The starting design was an antibody Fv modelled against a histidine kinase/HSP90-like ATPase domain-containing protein from a Clostridiales bacterium. No measurements stand behind what follows; every structure and effect was computed.

Target: MKNRSEIRMPAGAGNILPLRLFFSGMATRAGLDVDDIEDVKAAVSEACVLLMAGAGGGELRITVESGDGLWAECAVEGYEEETFDADAAGMSRIILEALADEADFFDRDGKTERLSFKFRTRV

Starting design: VH: QVQLQESGPGLVQPSQSLSITCTVSGFSLTRHSVHWVRQSPGKGLEWLGVIYFGELTFYNAAFISRLSISKDNSKSQVFFKMNSLQTNDTAIYFCVRITYDEDQKAYWGQGTLVTVSA VL: DVLMTQTPLSLPVSLGDQASISCRSSQTRRPKKIRLLLEWYLQKPGQSPKLLIYKASNRASGVPDRFSGSGSGTDFTLKISRVEAADLGVYYCFQMGSIPFTFGGGTKLEIK

Backbone model:
């Protein structure tokens, strides 16, 4: 376990930009190149869209480990509403699976409540 | 069943703002997203932006300084507003719903022609 | 921005011919994100575009099996095994893997 950080914040669209900035710094620290850093920022955005599509509020919990590459786990807690944007969720899942070297999803009742992704350094 | 219909001004003068309303039926804006696309002779088809749940929006960077997308879920309406029009903004404007399930479908409105002319 | 380059711009055919339309993505890193969200549309005169193919190779509901899509890496192809009059119009590829989402320039399929 290299450098491990945790962030908690309200689940809201306004928090995507701060998270992108944070992950950009963590990805730089993990030794990812410029193109991979942009992919990490994109993955963070898609993870947020996917988790918030089913949350209808609540709290985002983000764990990041940087070292030999970057690993993240993202979850939403305190789900409150029956709203669910299936179009956003479907697209975001596909994009995240395509961007990351590894991506895993944990669904409850057809909605993703937790996910993880990993970006390796290039060999 | 699923339908989208654009309603716009037709003619706009340069430097003015464009407002288009997309009225949807057969689906809920709380569960589905709406994209905006335009088609012009000079640039073909251009994706302009999308609005998701909770008014989360993403815009094409070329338009982000003058484009705003919003919605009213209770009225089943999505609103497109673009400022500072120029003659090269003359195009047919579409609202579009695209699903991402196992049987992907795309639903396009008929489009509304907007002409920018002095 | 991901550039989608279509060739040819115009494709004259006789009815019953096979047609092949190419679309190339400028996204060389992680090209899977483009392939998984790569679509083909047909637009007939005076109509909105209609979805033919999604995920590069899956036919949309109601699309005849004479249409087939393929591709890997950055290169994608739409084939029509036996062109019919109803197939005439402009074909566009479209990627939704990277914002801004982008269309190809179009290929007009027309009778020679």
């Amino acid at each position: 376990m290299k450098n491990r950080s945790e962030i908690r914040m309200p689940a809201g669209a306004g928090n995507i930009l701060p998270l992108r900035l944070f992950f950009s710094g963590m990805a730089t620290r993990a030794g990812l190149d410029v193109d991979d850093i942009e992919d990490v920022k994109a993955a963070v955005s898609e993870a947020c869209v996917l988790l918030m599509a089913g949350a209808g509020g609540g709290e985002l919990r983000i764990t990041v480990e940087s070292g030999d590459g970057l690993w993240a786990e993202c979850a939403v807690e305190g789900y409150e509403e029956e709203t669910f944007d299936a179009d956003a969720a479907g697209m975001s899942r596909i994009i995240l699976e395509a961007l990351a070297d590894e991506a895993d999803f944990f669904d409850r009742d057809g909605k993703t409540e937790r996910l993880s992704f990993k970006f390796r350094t290039r060999v | 069943q699923v339908q989208l219909q654009e309603s716009g001004p037709g003619l706009v003068q340069p430097s003015q703002s464009l407002s288009i309303t997309c009225t949807v039926s057969g689906f809920s804006l709380t569960r589905h997203s709406v994209h905006w696309v335009r088609q012009s002779p000079g640039k073909g088809l251009e994706w302009l932006g999308v609005i998701y749940f909770g008014e989360l929006t993403f815009y094409n960077a070329a338009f982000i300084s003058r484009l705003s997308i919003s919605k009213d879920n209770s009225k089943s309406q999505v609103f497109f507003k673009m400022n500072s029009l120029q003659t090269n903004d003359t195009a047919i404007y579409f609202c579009v719903r695209i699903t991402y399930d196992e049987d992907q479908k795309a639903y396009w409105g008929q489009g509304t022609l907007v002409t920018v002319s002095a | 921005d991901v550039l989608m380059t279509q060739t040819p711009l115009s494709l004259p055919v006789s009815l019953g011919d096979q047609a092949s339309i190419s679309c190339r993505s400028s996204q060389t890193r992680r090209p899977k994100k483009i392939r998984l969200l790569l679509e083909w549309y047909l637009q007939k005169p005076g109509q909105s575009p209609k979805l033919l193919i999604y995920k590069a190779s899956n036919r949309a509901s109601g699309v005849p099996d004479r249409f087939s899509g393929s591709g890997s890496g950055t290169d994608f192809t739409l084939k029509i095994s036996r062109v019919e009059a109803a197939d005439l119009g402009v074909y566009y590829c479209f990627q939704m893997g990277s914002i801004p989402f982008t269309f190809g320039g179009g290929t007009k399929l027309e009778i020679k």

Numbering runs sequentially along each chain. Binder residues are labelled heavy or light, and all others belong to the target.

The Fv sat across the target's helix carrying Asp87, Met91 and Ile94. Heavy His32, Ser33 and Arg97 surrounded Asp87, while heavy Tyr100 and light Leu36, Leu37, Met96 and Phe101 covered the helix's nonpolar face. The heavy CDR2 loop lay over Val49 and Met52, and light Arg29 and Arg30 faced an acidic patch around Asp36.

## Design 1

The edits were heavy Ser33Leu, Phe58Met and Thr99Ile. Ser33 had hydrogen-bonded to Asp87 through a backbone contact, Phe58 had rested on Val49, and Thr99 had grazed Asp87. This variant was one to drop, with far worse predicted binding. No reliable pose emerged. Leucine may have crowded the space beside Asp87, but the edits could not be separated.

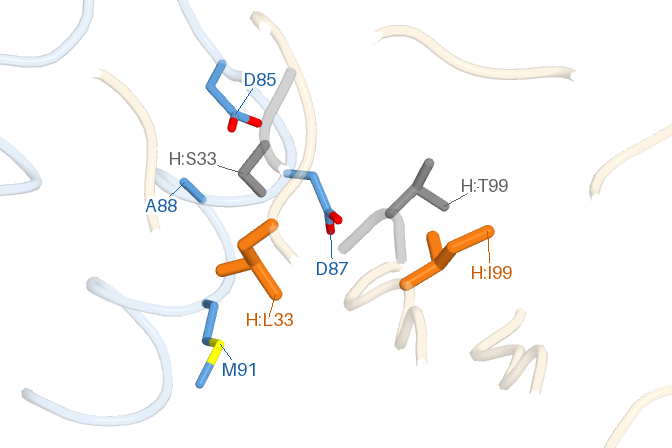
Heavy Ser33Leu and Thr99Ile near Asp85, Asp87, Ala88 and Met91, with old side chains gray, new ones orange and target residues blue. Here and below, any dashes link polar atoms that lie close in one sampled model; the description keeps to bonds found in a majority of the models.

## Design 2

Heavy Ser33Gly, Tyr52Leu and Tyr100Ser shrank the serine beside Asp87, the ring on Val49 and Ala88, and the ring on Gly90, Met91 and Ile94. The predicted effect on binding was strongly negative. The complex could not be placed with confidence, perhaps because so much packing surface went at once.

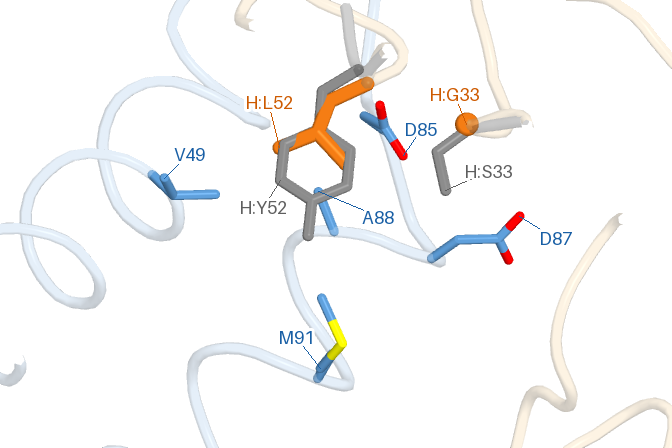
Heavy Tyr52Leu and Ser33Gly, laid onto the earlier pose, near Val49, Asp87 and Ala88.

## Design 3

Heavy Leu56Phe came with light Arg30Tyr and Leu37Asn. The leucines had touched Ala13 and the Ile94/Ile95 pair, respectively, and the arginine had formed salt bridges with Asp36, Asp39 and Asp101. Predicted affinity declined steeply from the current lead. Again the pose was uncertain; a polar amide against isoleucines was one plausible cause.

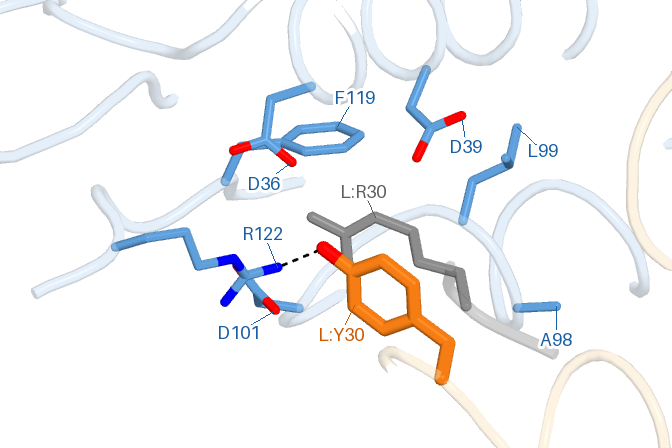
Light Arg30Tyr near Asp36, Asp39, Leu99 and Asp101.

## Design 4

This design combined heavy Thr30Pro with light Arg29Lys and Leu36Gly. The threonine had skimmed Thr83 through Asp85, the arginine had paired with Asp35 and Asp36, and the leucine had leaned on Ile94. The binder's modelled hold was weaker. Lysine kept Asp35 but lost Asp36, glycine scarcely reached Ile94, and proline remained peripheral. Thinner light-chain contacts probably contributed.

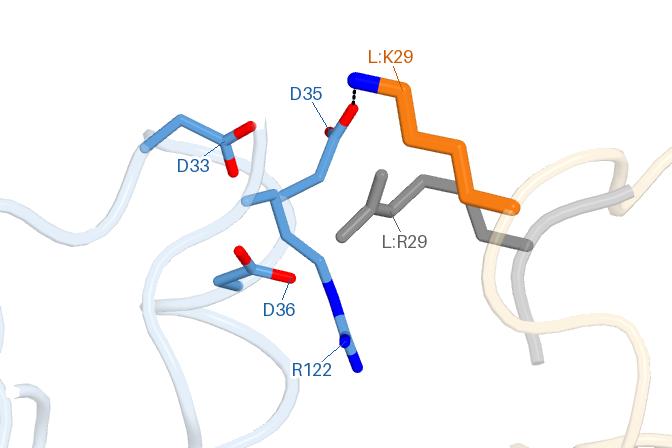
Light Arg29Lys near Asp35, Asp36 and Arg122.

## Design 5

The edits were heavy Arg31Asn, Gly54Lys and Gln104Arg. Arg31 had made a backbone-to-backbone hydrogen bond with Ala86, while the other positions had no lasting contact. The prediction was that they strengthened binding, and this design became the current lead.

Heavy Asn31 settled against Thr83, and heavy Arg104 brushed Ile94. Heavy Lys54 formed a salt bridge with Glu82 and a hydrogen bond to the Ala55 backbone, and heavy Ser33 gained a hydrogen bond to Asp85. Reaching an unused acid with lysine was an attractive explanation, though untested alone.

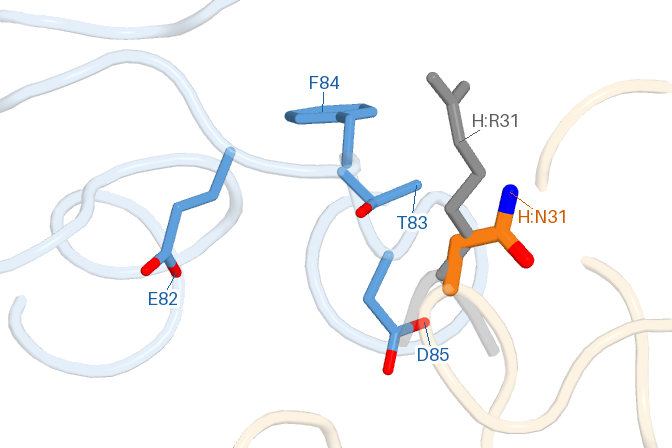
Heavy Arg31Asn beside Glu82, Thr83, Phe84 and Asp85.

## Design 6

Heavy Tyr100Asn alone replaced the ring lying across Gly90, Met91 and Ile94. The variant was set aside, being predicted to bind worse. Asparagine still met Gly90 and Met91 but fell short of Ile94. Glycine leaves a flat patch on a helix, which a ring probably covered better than a short amide.

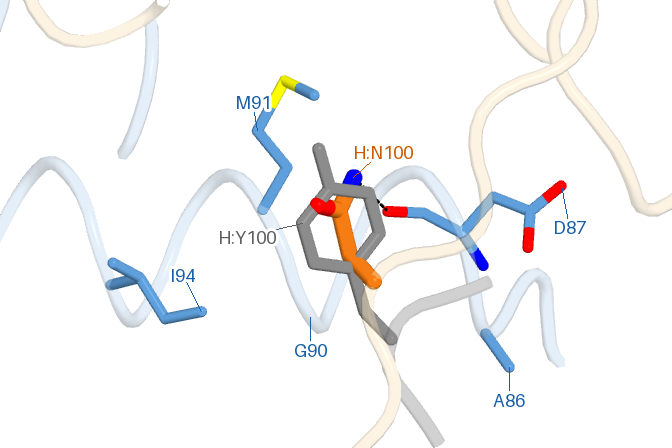
Heavy Tyr100Asn against Gly90, Met91 and Ile94.

## Design 7

Heavy Asn31Ser, Tyr52Phe and Tyr100Trp altered the contacts with Thr83, with Val49 and Ala88, and with the Gly90 patch, respectively. Their computed effect on binding was negative. Serine traded Thr83 for the Ala86 backbone bond, phenylalanine added Met91, and tryptophan added Asp87. Light Arg29 lost its salt bridge to Asp35. The contacts did not clearly explain the decline, but broader aromatic packing was no guarantee of gain.

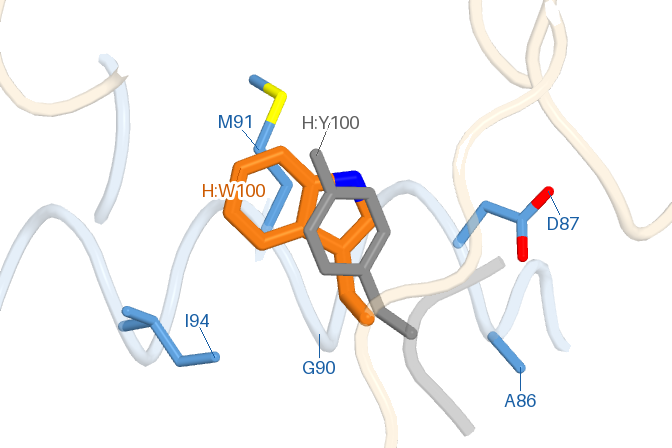
Heavy Tyr100Trp near Asp87, Gly90, Met91 and Ile94.

## Design 8

Light Lys33Tyr changed a residue resting on Ala98 and Leu99. Predicted affinity showed no real departure from the current lead, which was retained. Tyrosine touched the same residues, suggesting that its ring could stand in for lysine's hydrocarbon stem and that the charge mattered little.

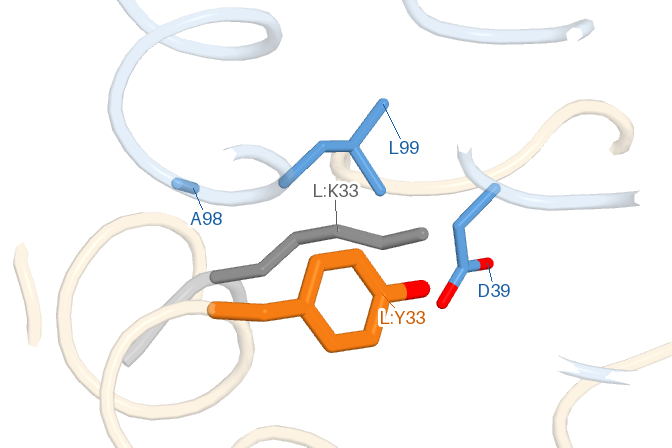
Light Lys33Tyr beside Ala98 and Leu99.

## Design 9

Light Arg30Gln removed the arginine that bridged Asp36, Asp39 and Asp101, bonded to the Leu99 backbone and touched Phe119, close to the like-charged Arg122. The modelled hold was stronger, making this the current lead.

Glutamine only grazed Asp39, and light Arg29 lost its salt bridges too. However, light Pro31 now met Leu99, and light Lys32 paired with Asp36 and touched Asp101. The loop apparently had another way to engage this patch. Relief of repulsion from Arg122 may have helped, though the contacts left the gain partly unexplained.

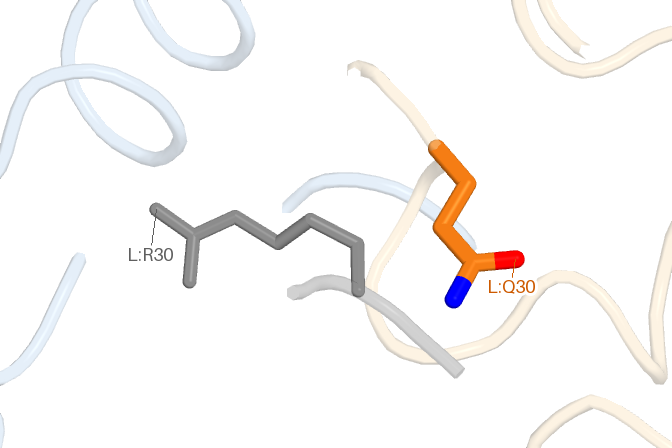
Light Arg30Gln, with the old binder laid onto the new pose and no target residue near enough to draw.

## Design 10

Heavy Lys54Arg and Thr99Met came with light Leu37Lys. The lysine had engaged Glu82 and Ala55, the threonine had brushed Asp87, and the leucine had covered Ile94, Ile95 and Ala98. The edits were expected to weaken binding greatly.

The pose moved. Heavy Arg54 kept Glu82 but lost Ala55, and heavy Met99 stayed marginal. Light Lys37 paired with Glu97 but left Ile95 and Ala98, while light Pro31 and Lys32 lost their recent gains. A new salt bridge seemingly could not repay the lost packing.

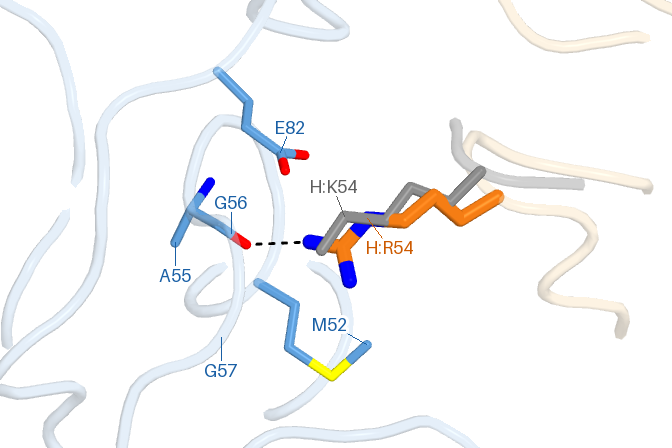
Heavy Lys54Arg near Ala55 and Glu82.

## Design 11

Heavy Ser33Tyr alone enlarged the residue hydrogen-bonded to Asp85 and Asp87. This variant was rejected, with much poorer predicted binding. Tyrosine reached Glu46, Met91, Ser92 and Ile95, but the binder shifted, pulling heavy Asn31 off Thr83, Tyr52 off Ala88 and Phe53 off Met52. The site probably had too little room for a ring.

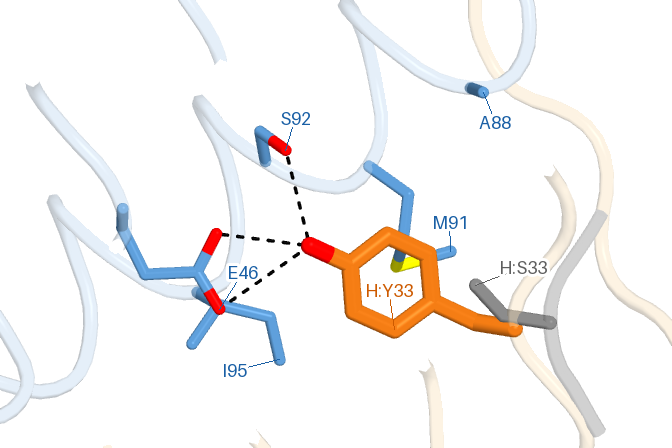
Heavy Ser33Tyr near Glu46, Met91, Ser92 and Ile95, with the old binder laid onto the new pose.

## Design 12

Heavy Tyr52Ile joined light Gln30Arg and Met96Phe. The tyrosine had covered Val49 and Ala88, the glutamine had grazed Asp39, and the methionine now only brushed Met91 and Ile95. The predicted effect on binding was positive, and this became the current lead.

Isoleucine kept tyrosine's partners. Arginine regained Asp36, Asp39 and Asp101, while light Lys32 gave up Asp36. Phenylalanine sat against Met91, Ile94 and Ile95, plausibly filling that nonpolar surface better. Since removing this arginine had earlier helped, its return could not be assumed to explain the gain.

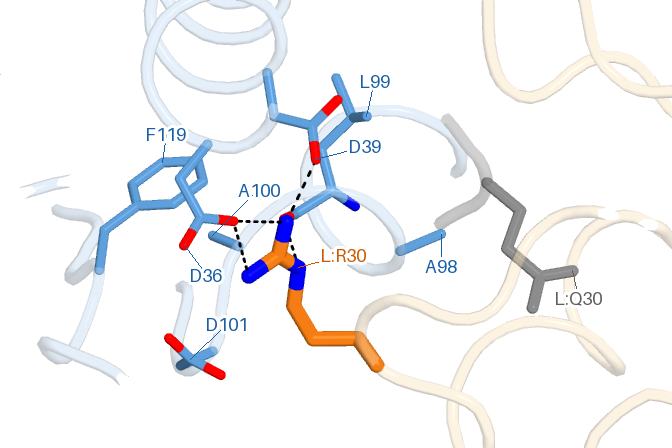
Light Gln30Arg among Asp36, Asp39, Leu99 and Asp101, with the old binder laid onto the new pose.

## Design 13

Light Asn58Thr changed a CDR2 residue with no persistent target contact. Computed affinity stayed about level with the current lead, which was kept. Threonine also stayed clear of the target, presumably explaining the indifference.

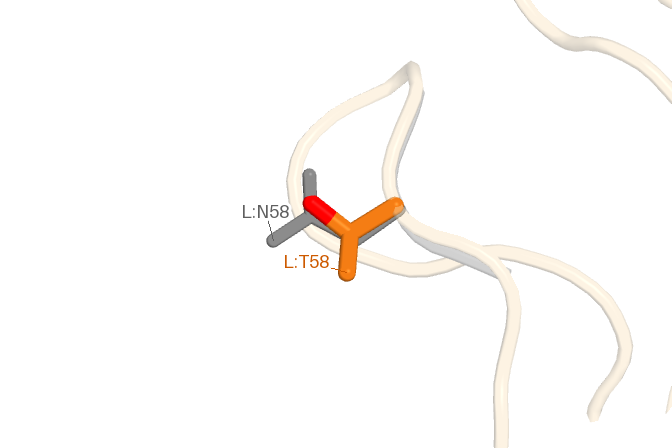
Light Asn58Thr, with no target residue near enough to draw.

## Design 14

Heavy Ser33Arg and Tyr100Glu came with light Phe96Leu. The serine had bonded to Asp85 and Asp87, and both rings had covered Met91 and Ile94. The modelled hold was far weaker. Arginine reached Glu46 and Ser92 instead, glutamate put negative charge beside Asp87, and leucine lost steady contact. Crowding, repulsion and lost packing could each have contributed.

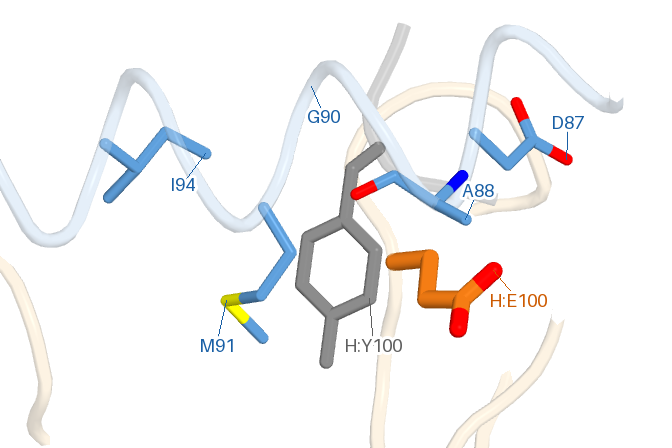
Heavy Tyr100Glu near Asp87, Gly90, Met91 and Ile94.

## Design 15

Heavy Asn31Arg, Ile52Thr and Lys54Asn changed the residues touching Thr83, the Val49/Ala88 pair, and Glu82 with Ala55, respectively. The prediction was that they weakened binding severely. No dependable pose was found. Losing the charge facing Glu82 and making position 52 more polar were both possible causes.

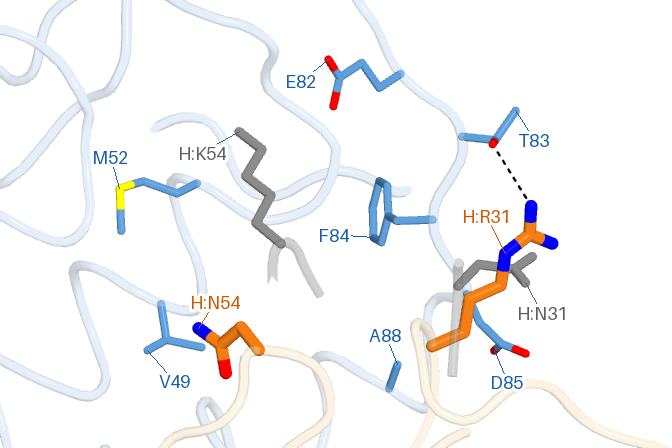
Heavy Asn31Arg and Lys54Asn near Glu82, Thr83 and Asp85.

## The final design and the target's preferences

Design 12 was the best overall, with a confidently modelled interface and far better predicted binding than the start. It carried heavy Arg31Asn, Tyr52Ile, Gly54Lys and Gln104Arg, plus light Met96Phe.

Final design: VH: QVQLQESGPGLVQPSQSLSITCTVSGFSLTNHSVHWVRQSPGKGLEWLGVIIFKELTFYNAAFISRLSISKDNSKSQVFFKMNSLQTNDTAIYFCVRITYDEDRKAYWGQGTLVTVSA VL: DVLMTQTPLSLPVSLGDQASISCRSSQTRRPKKIRLLLEWYLQKPGQSPKLLIYKASNRASGVPDRFSGSGSGTDFTLKISRVEAADLGVYYCFQFGSIPFTFGGGTKLEIK

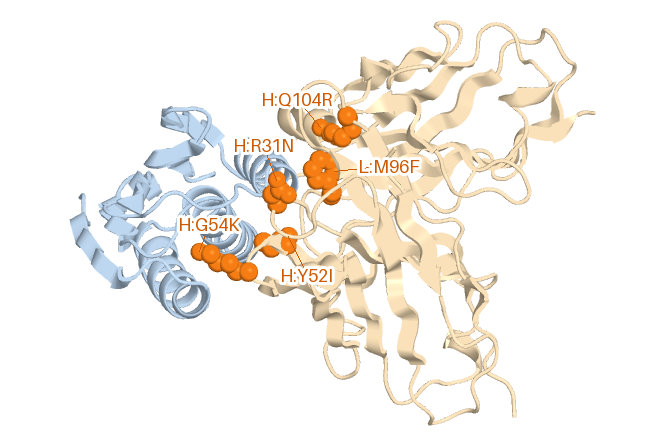
The final complex, with the target pale blue, the binder pale orange and side chains that differ from the start as orange spheres.

The predictions favored nonpolar cover for Met91, Ile94 and Ile95, supplied by heavy Tyr100 and light Phe96 and Phe101. Around Asp85 and Asp87 they favored a small, polar heavy Ser33, with heavy His32 and Arg97 also engaging Asp87. The Val49 surface took hydrophobic side chains at heavy 52, 53 and 58, and heavy Lys54 suited Glu82, though support for Ile52, Lys54 and light Phe96 came only from combined edits. The acidic patch around Asp36 accepted more than one arrangement of basic light-chain residues, so light Arg30 was dispensable.

The clearest things to avoid were a bulky ring at heavy 33 and a short polar side chain at heavy 100. Less certainly, the predictions disfavored negative charge beside Asp87, polar residues at light 37 and stripping the side chain from light 36.